Designing a minibinder for a Mycobacteroides HEPN domain-containing protein

The target is a HEPN domain-containing protein from Mycobacteroides: MLDKGYLGRVTGGAADGRYRVAEARQRIDSAEKLLKTDPVGAFEMAYGGVRQAVTALLLQQGLRPKSEGGHIAIVEAARAQFGDRFDFFNAMRRTRNRLEYPDAAGDLTVEGSDAAAAIAYAKQTVTAVDKLIPNLGMWQ

The starting binder is: SEEEQEEIEEELDILLRIIMVLIIEIGELIDKIENGEDTEEDREELKENIKILQIVLQEYADVLAKQ

This is the structural model for those sequences.
Amino acid sequence: MLDKGYLGRVTGGAADGRYRVAEARQRIDSAEKLLKTDPVGAFEMAYGGVRQAVTALLLQQGLRPKSEGGHIAIVEAARAQFGDRFDFFNAMRRTRNRLEYPDAAGDLTVEGSDAAAAIAYAKQTVTAVDKLIPNLGMWQ
Amino acid sequence: SEEEQEEIEEELDILLRIIMVLIIEIGELIDKIENGEDTEEDREELKENIKILQIVLQEYADVLAKQ
């Protein structure tokens, strides 16, 4: 389409999404290297990688704010449907909050098993986004 | 305001978690299809999860714009 006389945003589609997924994967690889020596940093990098992968998916889909609310019931239904997996993500969120607003020295630590779990989930997320991007046209 | 920003960040975290679960489950279903191990129920679940994902992604984008 855009290559027929206007090329400004053609690369904003699939190419931009894959670029950002590759960057998210790099961040997760770095988190893995930090795991033994800096579990706090590894956890934060893994979490950042997940957000970056989701942002890549938003850009790939061309999603823009619509100023519409009202999807909360569907979001809550999805929460109920996938609740078993939400328990880990609740722990991730609590860990991030402790690191950002520490009240004691124990609040500044992340156990290696928690950081390793965050990395594993981040890898799964990035891999799934990679699989999803080439299939996005099946549902648009 | 500071309270509004905290509510926005909390909502983004909730939405991110839902998105991560959906993306992973969709990927597993795509794997089953590519391996020829899928059932009709798996294909229907894939379609439904993609619909839900699109809705949650739109909400995530809408909440991001409030920051």
């Amino acid at each position: 389409m855009l290559d027929k006389g206007y090329l400004g945003r053609v690369t904003g589609g699939a190419a931009d999404g894959r670029y950002r997924v590759a960057e998210a994967r790099q961040r997760i690889d770095s988190a893995e290297k930090l795991l033994k020596t800096d579990p706090v940093g590894a956890f934060e990098m893994a979490y950042g990688g997940v957000r970056q992968a989701v942002t890549a998916l938003l850009l790939q889909q061309g999603l823009r704010p619509k100023s519409e609310g009202g999807h909360i019931a569907i979001v809550e239904a999805a929460r109920a449907q996938f609740g078993d997996r939400f328990d880990f993500f609740n722990a991730m969120r609590r860990t991030r909050n402790r690191l950002e607003y520490p009240d004691a020295a124990g609040d500044l630590t992340v156990e290696g098993s928690d950081a390793a779990a965050a990395i594993a989930y981040a890898k799964q997320t990035v891999t799934a986004v990679d699989k999803l991007i080439p299939n996005l046209g099946m549902w648009q | 305001s500071e309270e509004e920003q905290e509510e926005i960040e909390e909502e983004l975290d909730i939405l991110l978690r839902i998105i991560m679960v959906l993306i992973i489950e969709i990927g597993e279903l795509i794997d089953k299809i590519e391996n020829g191990e899928d059932t009709e129920e798996d294909r229907e679940e894939l379609k439904e999860n993609i619909k839900i994902l699109q809705i949650v992604l739109q909400e995530y984008a809408d909440v991001l714009a409030k920051q």

Every structure and binding outcome here is a prediction from computed models of the binder with its target, not a measurement.

What do M20F and D62M do together? Met20, in the binder's first helix, rests against the target's Val50 and Phe89. Asp62, in the second helix, touches target Pro65 and hydrogen bonds to the backbone of Lys66.

Prediction: The pair is expected to diminish binding, and the model cannot place the binder with confidence. A rigid ring at 20 or the loss of aspartate's hydrogen bonding could be responsible. The starting design stays.

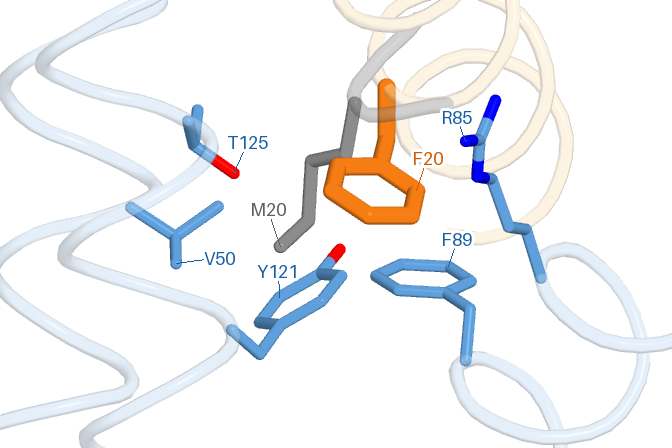
M20F near target Val50, Phe89 and Tyr121, with the old side chain in gray, the new one in orange and target residues in blue. Each close-up shows one of several predicted models, with close polar atoms joined by dashes; only those that persist from model to model count as bonds in the text.

What if M20Y is paired with L15W? Both add aromatic bulk to the first helix, where Leu15 touches target Val75 and Met20 meets Val50 and Phe89.

Prediction: The effect on binding is strongly negative, with no reliable pose. One or both rings may be too large for their sites.

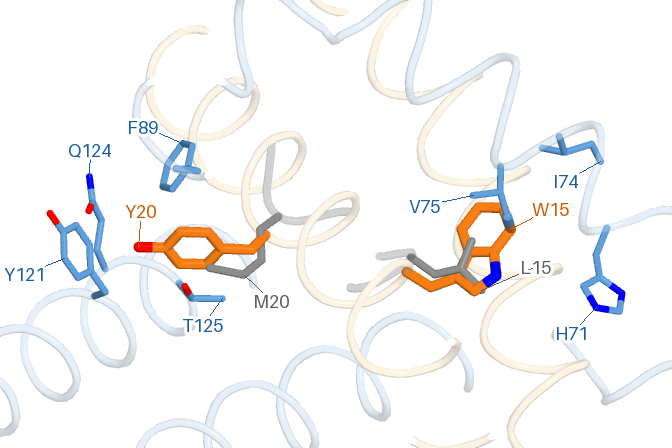
M20Y and L15W with target residues including Val75, Phe89 and Tyr121.

How does I24A fare? Ile24, in the binder's first helix, lies against target Tyr121 and Gln124.

Prediction: This mutation is expected to diminish binding, and the binder's placement becomes uncertain. Alanine is probably too short to cover the surface that isoleucine buries.

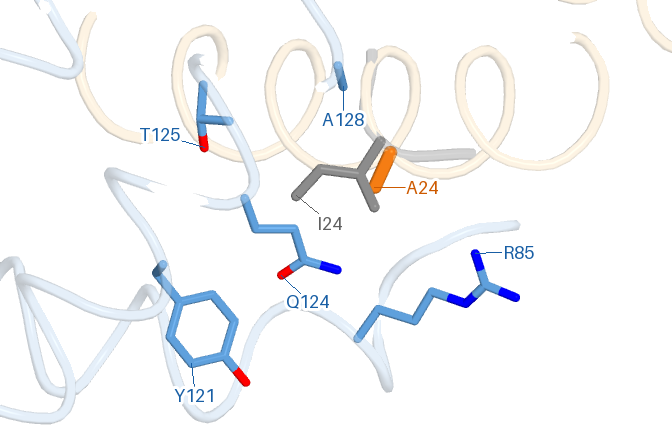
I24A beside target Tyr121, Gln124 and Thr125.

What happens with I18Y? The binder's Ile18, also in the first helix, contacts target Arg79 and Phe86.

Prediction: Binding is essentially unchanged. Tyrosine leans on target Ala78 and Phe82 instead, apparently trading one patch for another of similar value. Ile18 stays.

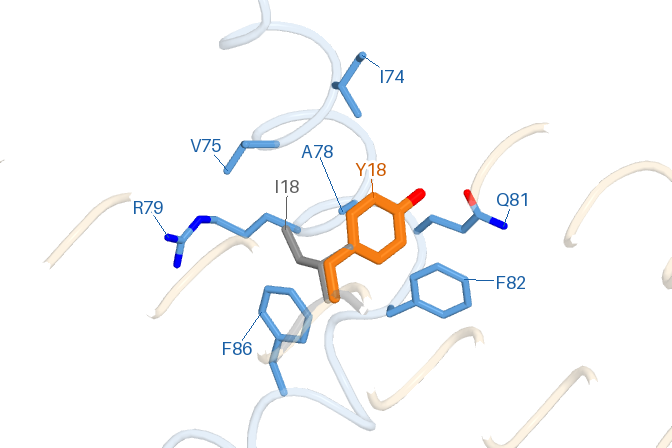
I18Y among target Ala78, Arg79, Phe82 and Phe86.

What about I50M? Ile50 sits in the binder's second helix, against target Trp139.

Prediction: The effect on binding is positive. Methionine keeps Trp139 and also reaches target Leu132, likely because its longer, unbranched chain extends further into this hydrophobic patch. Although binder Leu15 loses touch with target Val75, this variant becomes the best design so far.

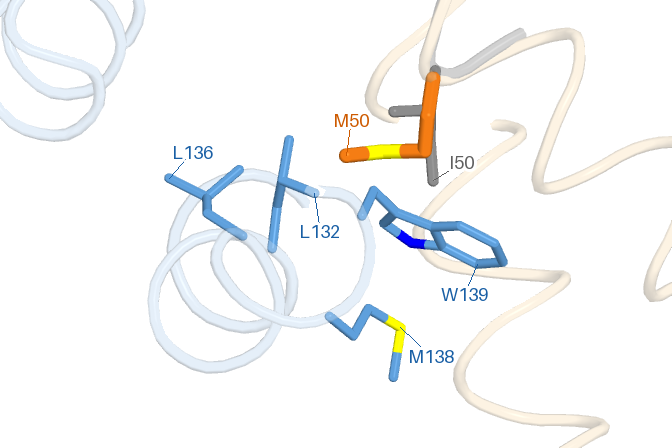
I50M near target Leu132, Leu136 and Trp139.

Does R17Q change anything? Arg17, in the first helix, touches target Phe89 and hydrogen bonds to Asn90, but sits near the similarly charged Arg93.

Prediction: Binding stays about level. Glutamine hydrogen bonds to target Tyr47 and lies against Phe89 and Arg93. Removing the charge repulsion seems insufficient by itself, and the mutation is not kept.

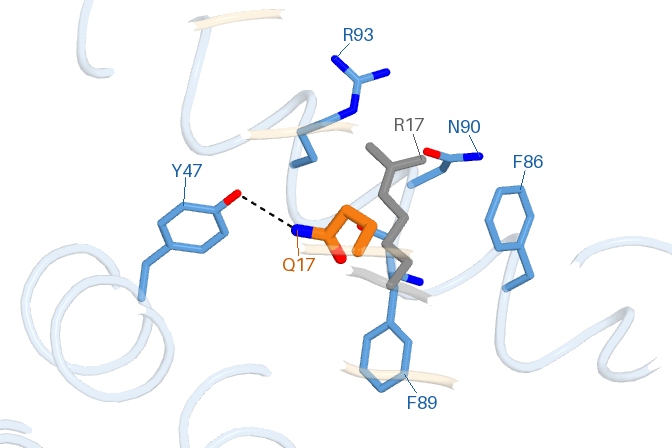
R17Q with target Tyr47, Phe89, Asn90 and Arg93.

How do V21A and L22I work together? In the binder's first helix, Val21 contacts target Phe82 and Arg85, and Leu22 contacts Phe82.

Prediction: The pair is expected to boost binding. Both positions keep their partners, while binder Ile30 picks up target Lys131. Slimming position 21 may let the helix settle differently, but the contacts offer no clear explanation or way to divide the credit. Both mutations carry forward.

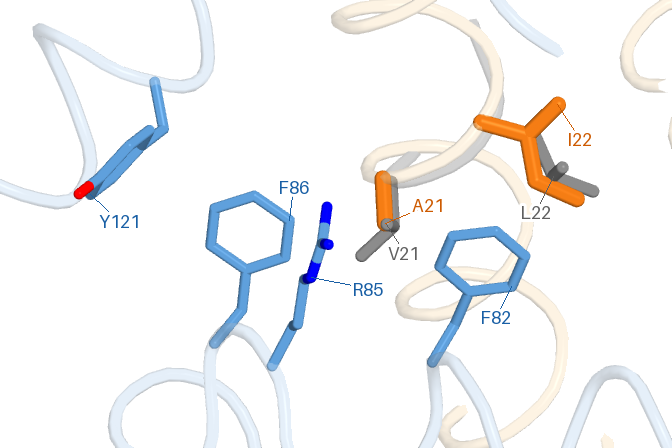
V21A and L22I beside target Phe82, Arg85 and Phe86.

What comes of E25Y with Y60A? Glu25, in the first helix, touches target Phe82 and forms a salt bridge with Arg85. Tyr60, in the second, covers target Val54 and Leu58.

Prediction: Binding is expected to fall sharply. Neither new residue holds a stable contact with the target. The variant gives up both a charge pair and a hydrophobic contact, and either loss could matter.

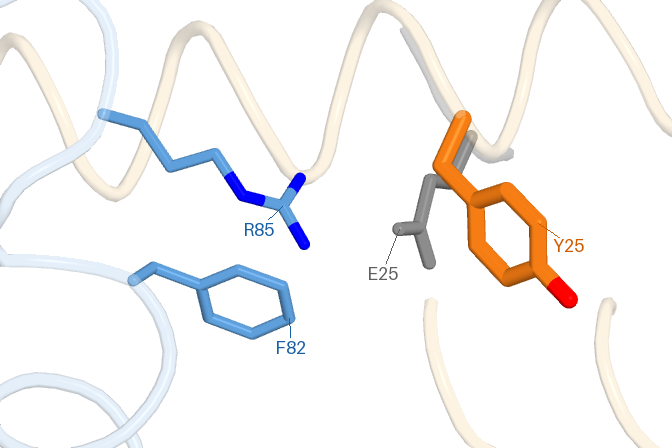
E25Y next to target Phe82 and Arg85.

What if M20R and A21E add charges to the first helix? The binder's Met20 now nestles among target Val50, Phe86, Phe89 and Tyr121, while Ala21 touches Phe82 and Arg85.

Prediction: The effect is strongly negative. Arg20 contacts only target Tyr121 and Thr125, and Glu21 lies against Phe82, Arg85 and Phe86. Burying charges on this largely hydrophobic surface is probably costly.

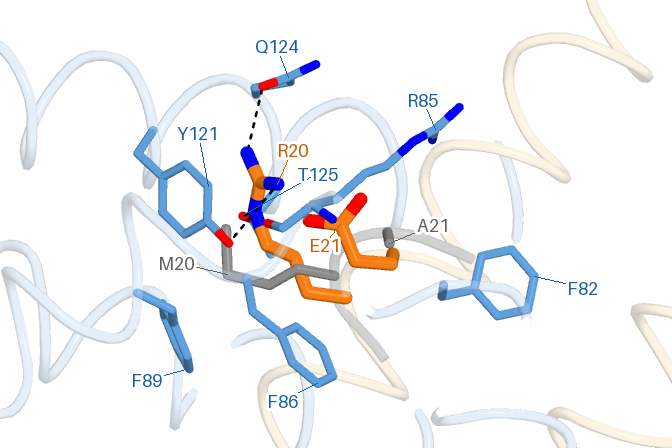
M20R and A21E with target Phe82, Arg85, Phe89 and Tyr121.

And A21E alone? This time binder Met20 stays, and only the alanine facing target Phe82 and Arg85 changes.

Prediction: The mutation is expected to diminish binding, though less than the pair. Glutamate touches the same residues without forming a salt bridge to Arg85, so its charge may go uncompensated. The comparison suggests that M20R adds a penalty of its own.

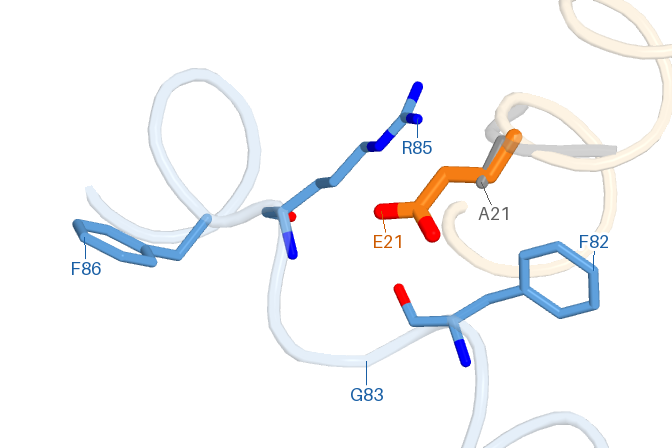
A21E beside target Phe82 and Arg85.

How do I23V and I55A fare? Ile23, in the first helix, meets target Leu57, Thr125, Ala128 and Val129. Ile55, in the second, meets target His71 and Ile74.

Prediction: Together they are expected to boost binding. Val23 retains Ala128 and Val129, and Ala55 keeps both its partners. Binder Ala21 gains target Phe86 and binder Ile52 gains target Ile74, hinting that smaller side chains let the helices sit closer. This is now the best design so far.

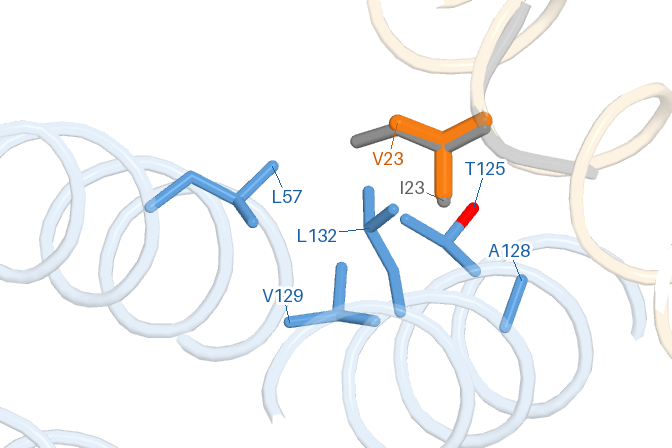
I23V near target Leu57, Thr125, Ala128 and Val129.

What about M20F combined with A55I? The binder's Met20 touches target Val50, Phe86, Phe89 and Tyr121, and Ala55 touches His71 and Ile74.

Prediction: The pair is expected to diminish binding greatly. Phe20 shifts to target Val50, Val54, Phe89 and Thr125, while Ile55 finds no new partner. Binder Leu16 loses target Tyr47 and Val50, suggesting that the added bulk, at one site or both, displaces the first helix.

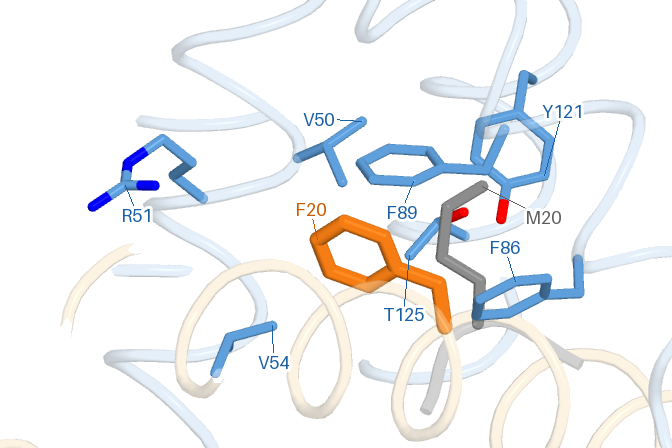
M20F among target Val50, Val54, Phe89 and Thr125.

Does L57M make a difference? The binder's Leu57, in the second helix, contacts the target's own Leu57, plus Leu58 and Leu63.

Prediction: The effect is neutral. Methionine exchanges target Leu63 for Val54, and the two similarly sized hydrophobic side chains seem to serve equally well. Leucine stays.

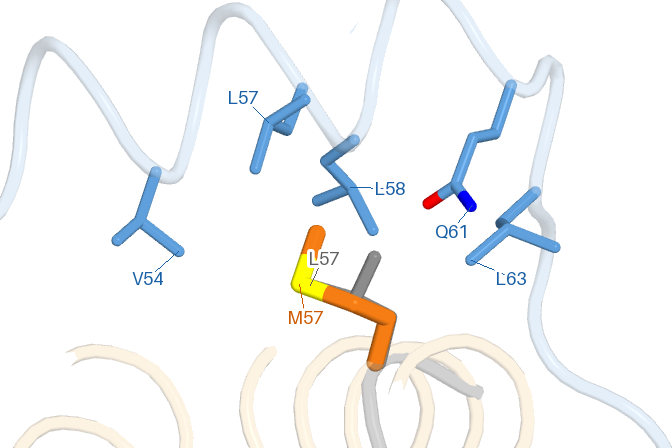
L57M with target Val54, Leu57, Leu58 and Leu63.

What does I18V do? The binder's Ile18 now touches target Ala78, Arg79 and Phe82.

Prediction: Binding hardly moves. Valine keeps Ala78 and Phe82 but lets go of Arg79. With tyrosine also neutral, this position appears tolerant of size. Ile18 again stays.

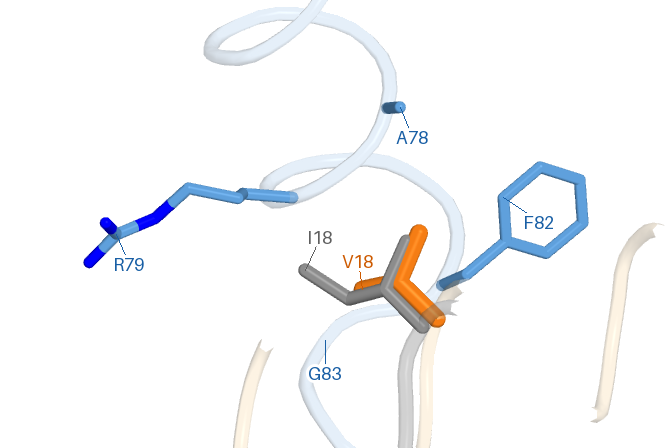
I18V beside target Ala78, Arg79 and Phe82.

What happens with I30L and L57Y? Ile30, in the first helix, only grazes target Lys131, Leu132 and Asn135. Binder Leu57 rests on target Leu57, Leu58 and Leu63.

Prediction: The effect on binding is negative. Leu30 contacts target Lys131, and Tyr57 reaches Trp139 and hydrogen bonds to the backbone of Val54. However, binder Gln58 loses its backbone hydrogen bond to target Arg64 and its contact with Lys66. The ring may nudge the second helix off that loop, though I30L could contribute.

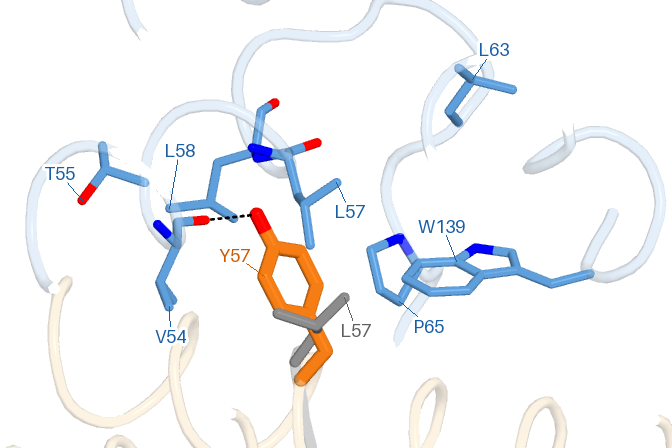
L57Y near target Val54, Leu57, Leu58 and Trp139.

How about R17M with A61I? The binder's Arg17 now hydrogen bonds to the backbone of target Gly83 and Arg85 and touches Phe86 and Phe89. Ala61, in the second helix, just brushes target Leu58, Leu63 and Pro65.

Prediction: The pair is expected to boost binding. Met17 lies among target Tyr47, Phe86, Phe89, Met92 and Arg93, while Ile61 settles against the loop at Leu63, Arg64 and Pro65. Better hydrophobic coverage at either site could explain the gain. Both mutations join the best design so far.

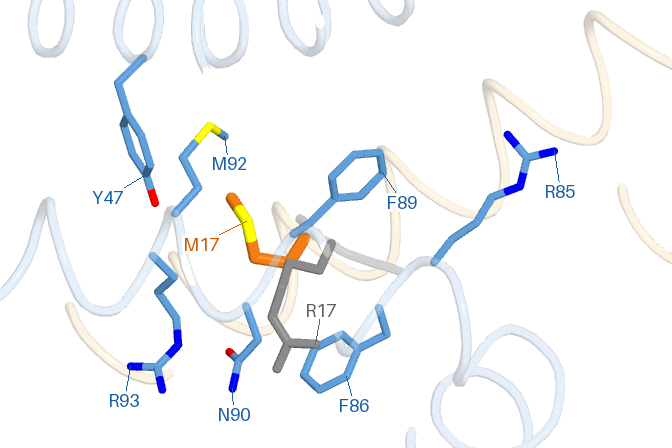
R17M among target Tyr47, Phe86, Phe89, Met92 and Arg93.

What if V23I restores the original residue? The binder's Val23 contacts target Ala128 and Val129.

Prediction: The reversal is expected to diminish binding. Isoleucine regains target Leu57 and Thr125, but binder Ile52 loses target Ala78 and binder Gln54 loses its hydrogen bond to target Gln61. Even one extra carbon here may disturb how the second helix sits.

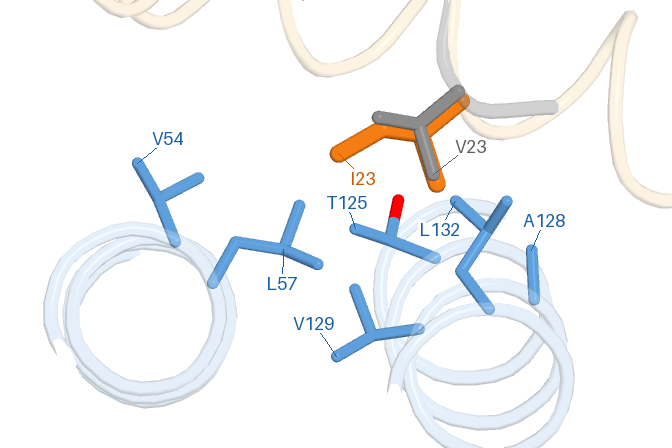
V23I with target Leu57, Thr125, Ala128 and Val129.

What does A65P do? Ala65, near the end of the binder's second helix, touches the target's Pro65.

Prediction: The effect is negative. The new proline makes no lasting contact with the target, probably because it lacks a backbone NH and distorts the helix end.

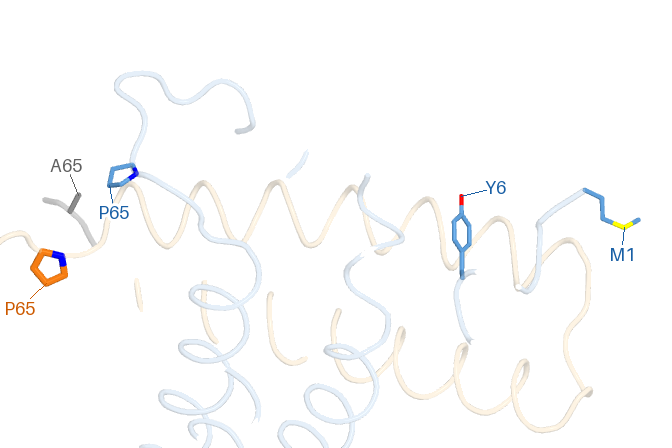
A65P near target Pro65.

The best design overall carries R17M, A61I, I23V, I55A, V21A, L22I and I50M. It is predicted to bind far better than the start, with a confidently modelled interface: SEEEQEEIEEELDILLMIIMAIVIEIGELIDKIENGEDTEEDREELKENMKILQAVLQEYIDVLAKQ

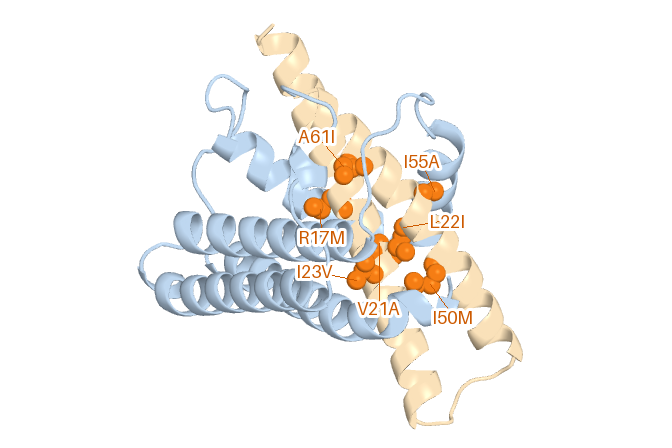
The final complex, with the target in pale blue, the binder in pale orange and side chains that differ from the start as orange spheres.

For this target, the predictions favor hydrophobic side chains sized to their sites. On the binder's first helix, flexible methionines at 17 and 20 cover the surface around target Phe89, and Ile24 spans Phe89, Gln124 and Thr125. Small residues suit 21, beside target Arg85, and 23, against Ala128 and Val129, while 18 is forgiving. On the second helix, Met50 reaches target Leu132 and Trp139, Ala55 fits against Ile74, leucine or methionine suits 57, Tyr60 covers Val54 and Leu58, and Ile61 meets the loop around Pro65. Support for several of these choices comes only from paired mutations.

Polar contacts frame this core in the final model. Binder Glu10, Asp13, Glu28 and Asp31 pair with target Arg93, Arg51, Arg85 and Lys131, respectively, and binder Gln58 and Asp62 hydrogen bond to the target's backbone at Arg64 and Lys66.

The predictions argue against glutamate at 21, isoleucine at 23, alanine at 24 and proline at 65. They also disfavor every variant with a ring or charge at 20, and replacing Glu25 and Tyr60 together. A larger side chain that gains contacts locally can still be a poor trade if the rest of the binder loses its fit.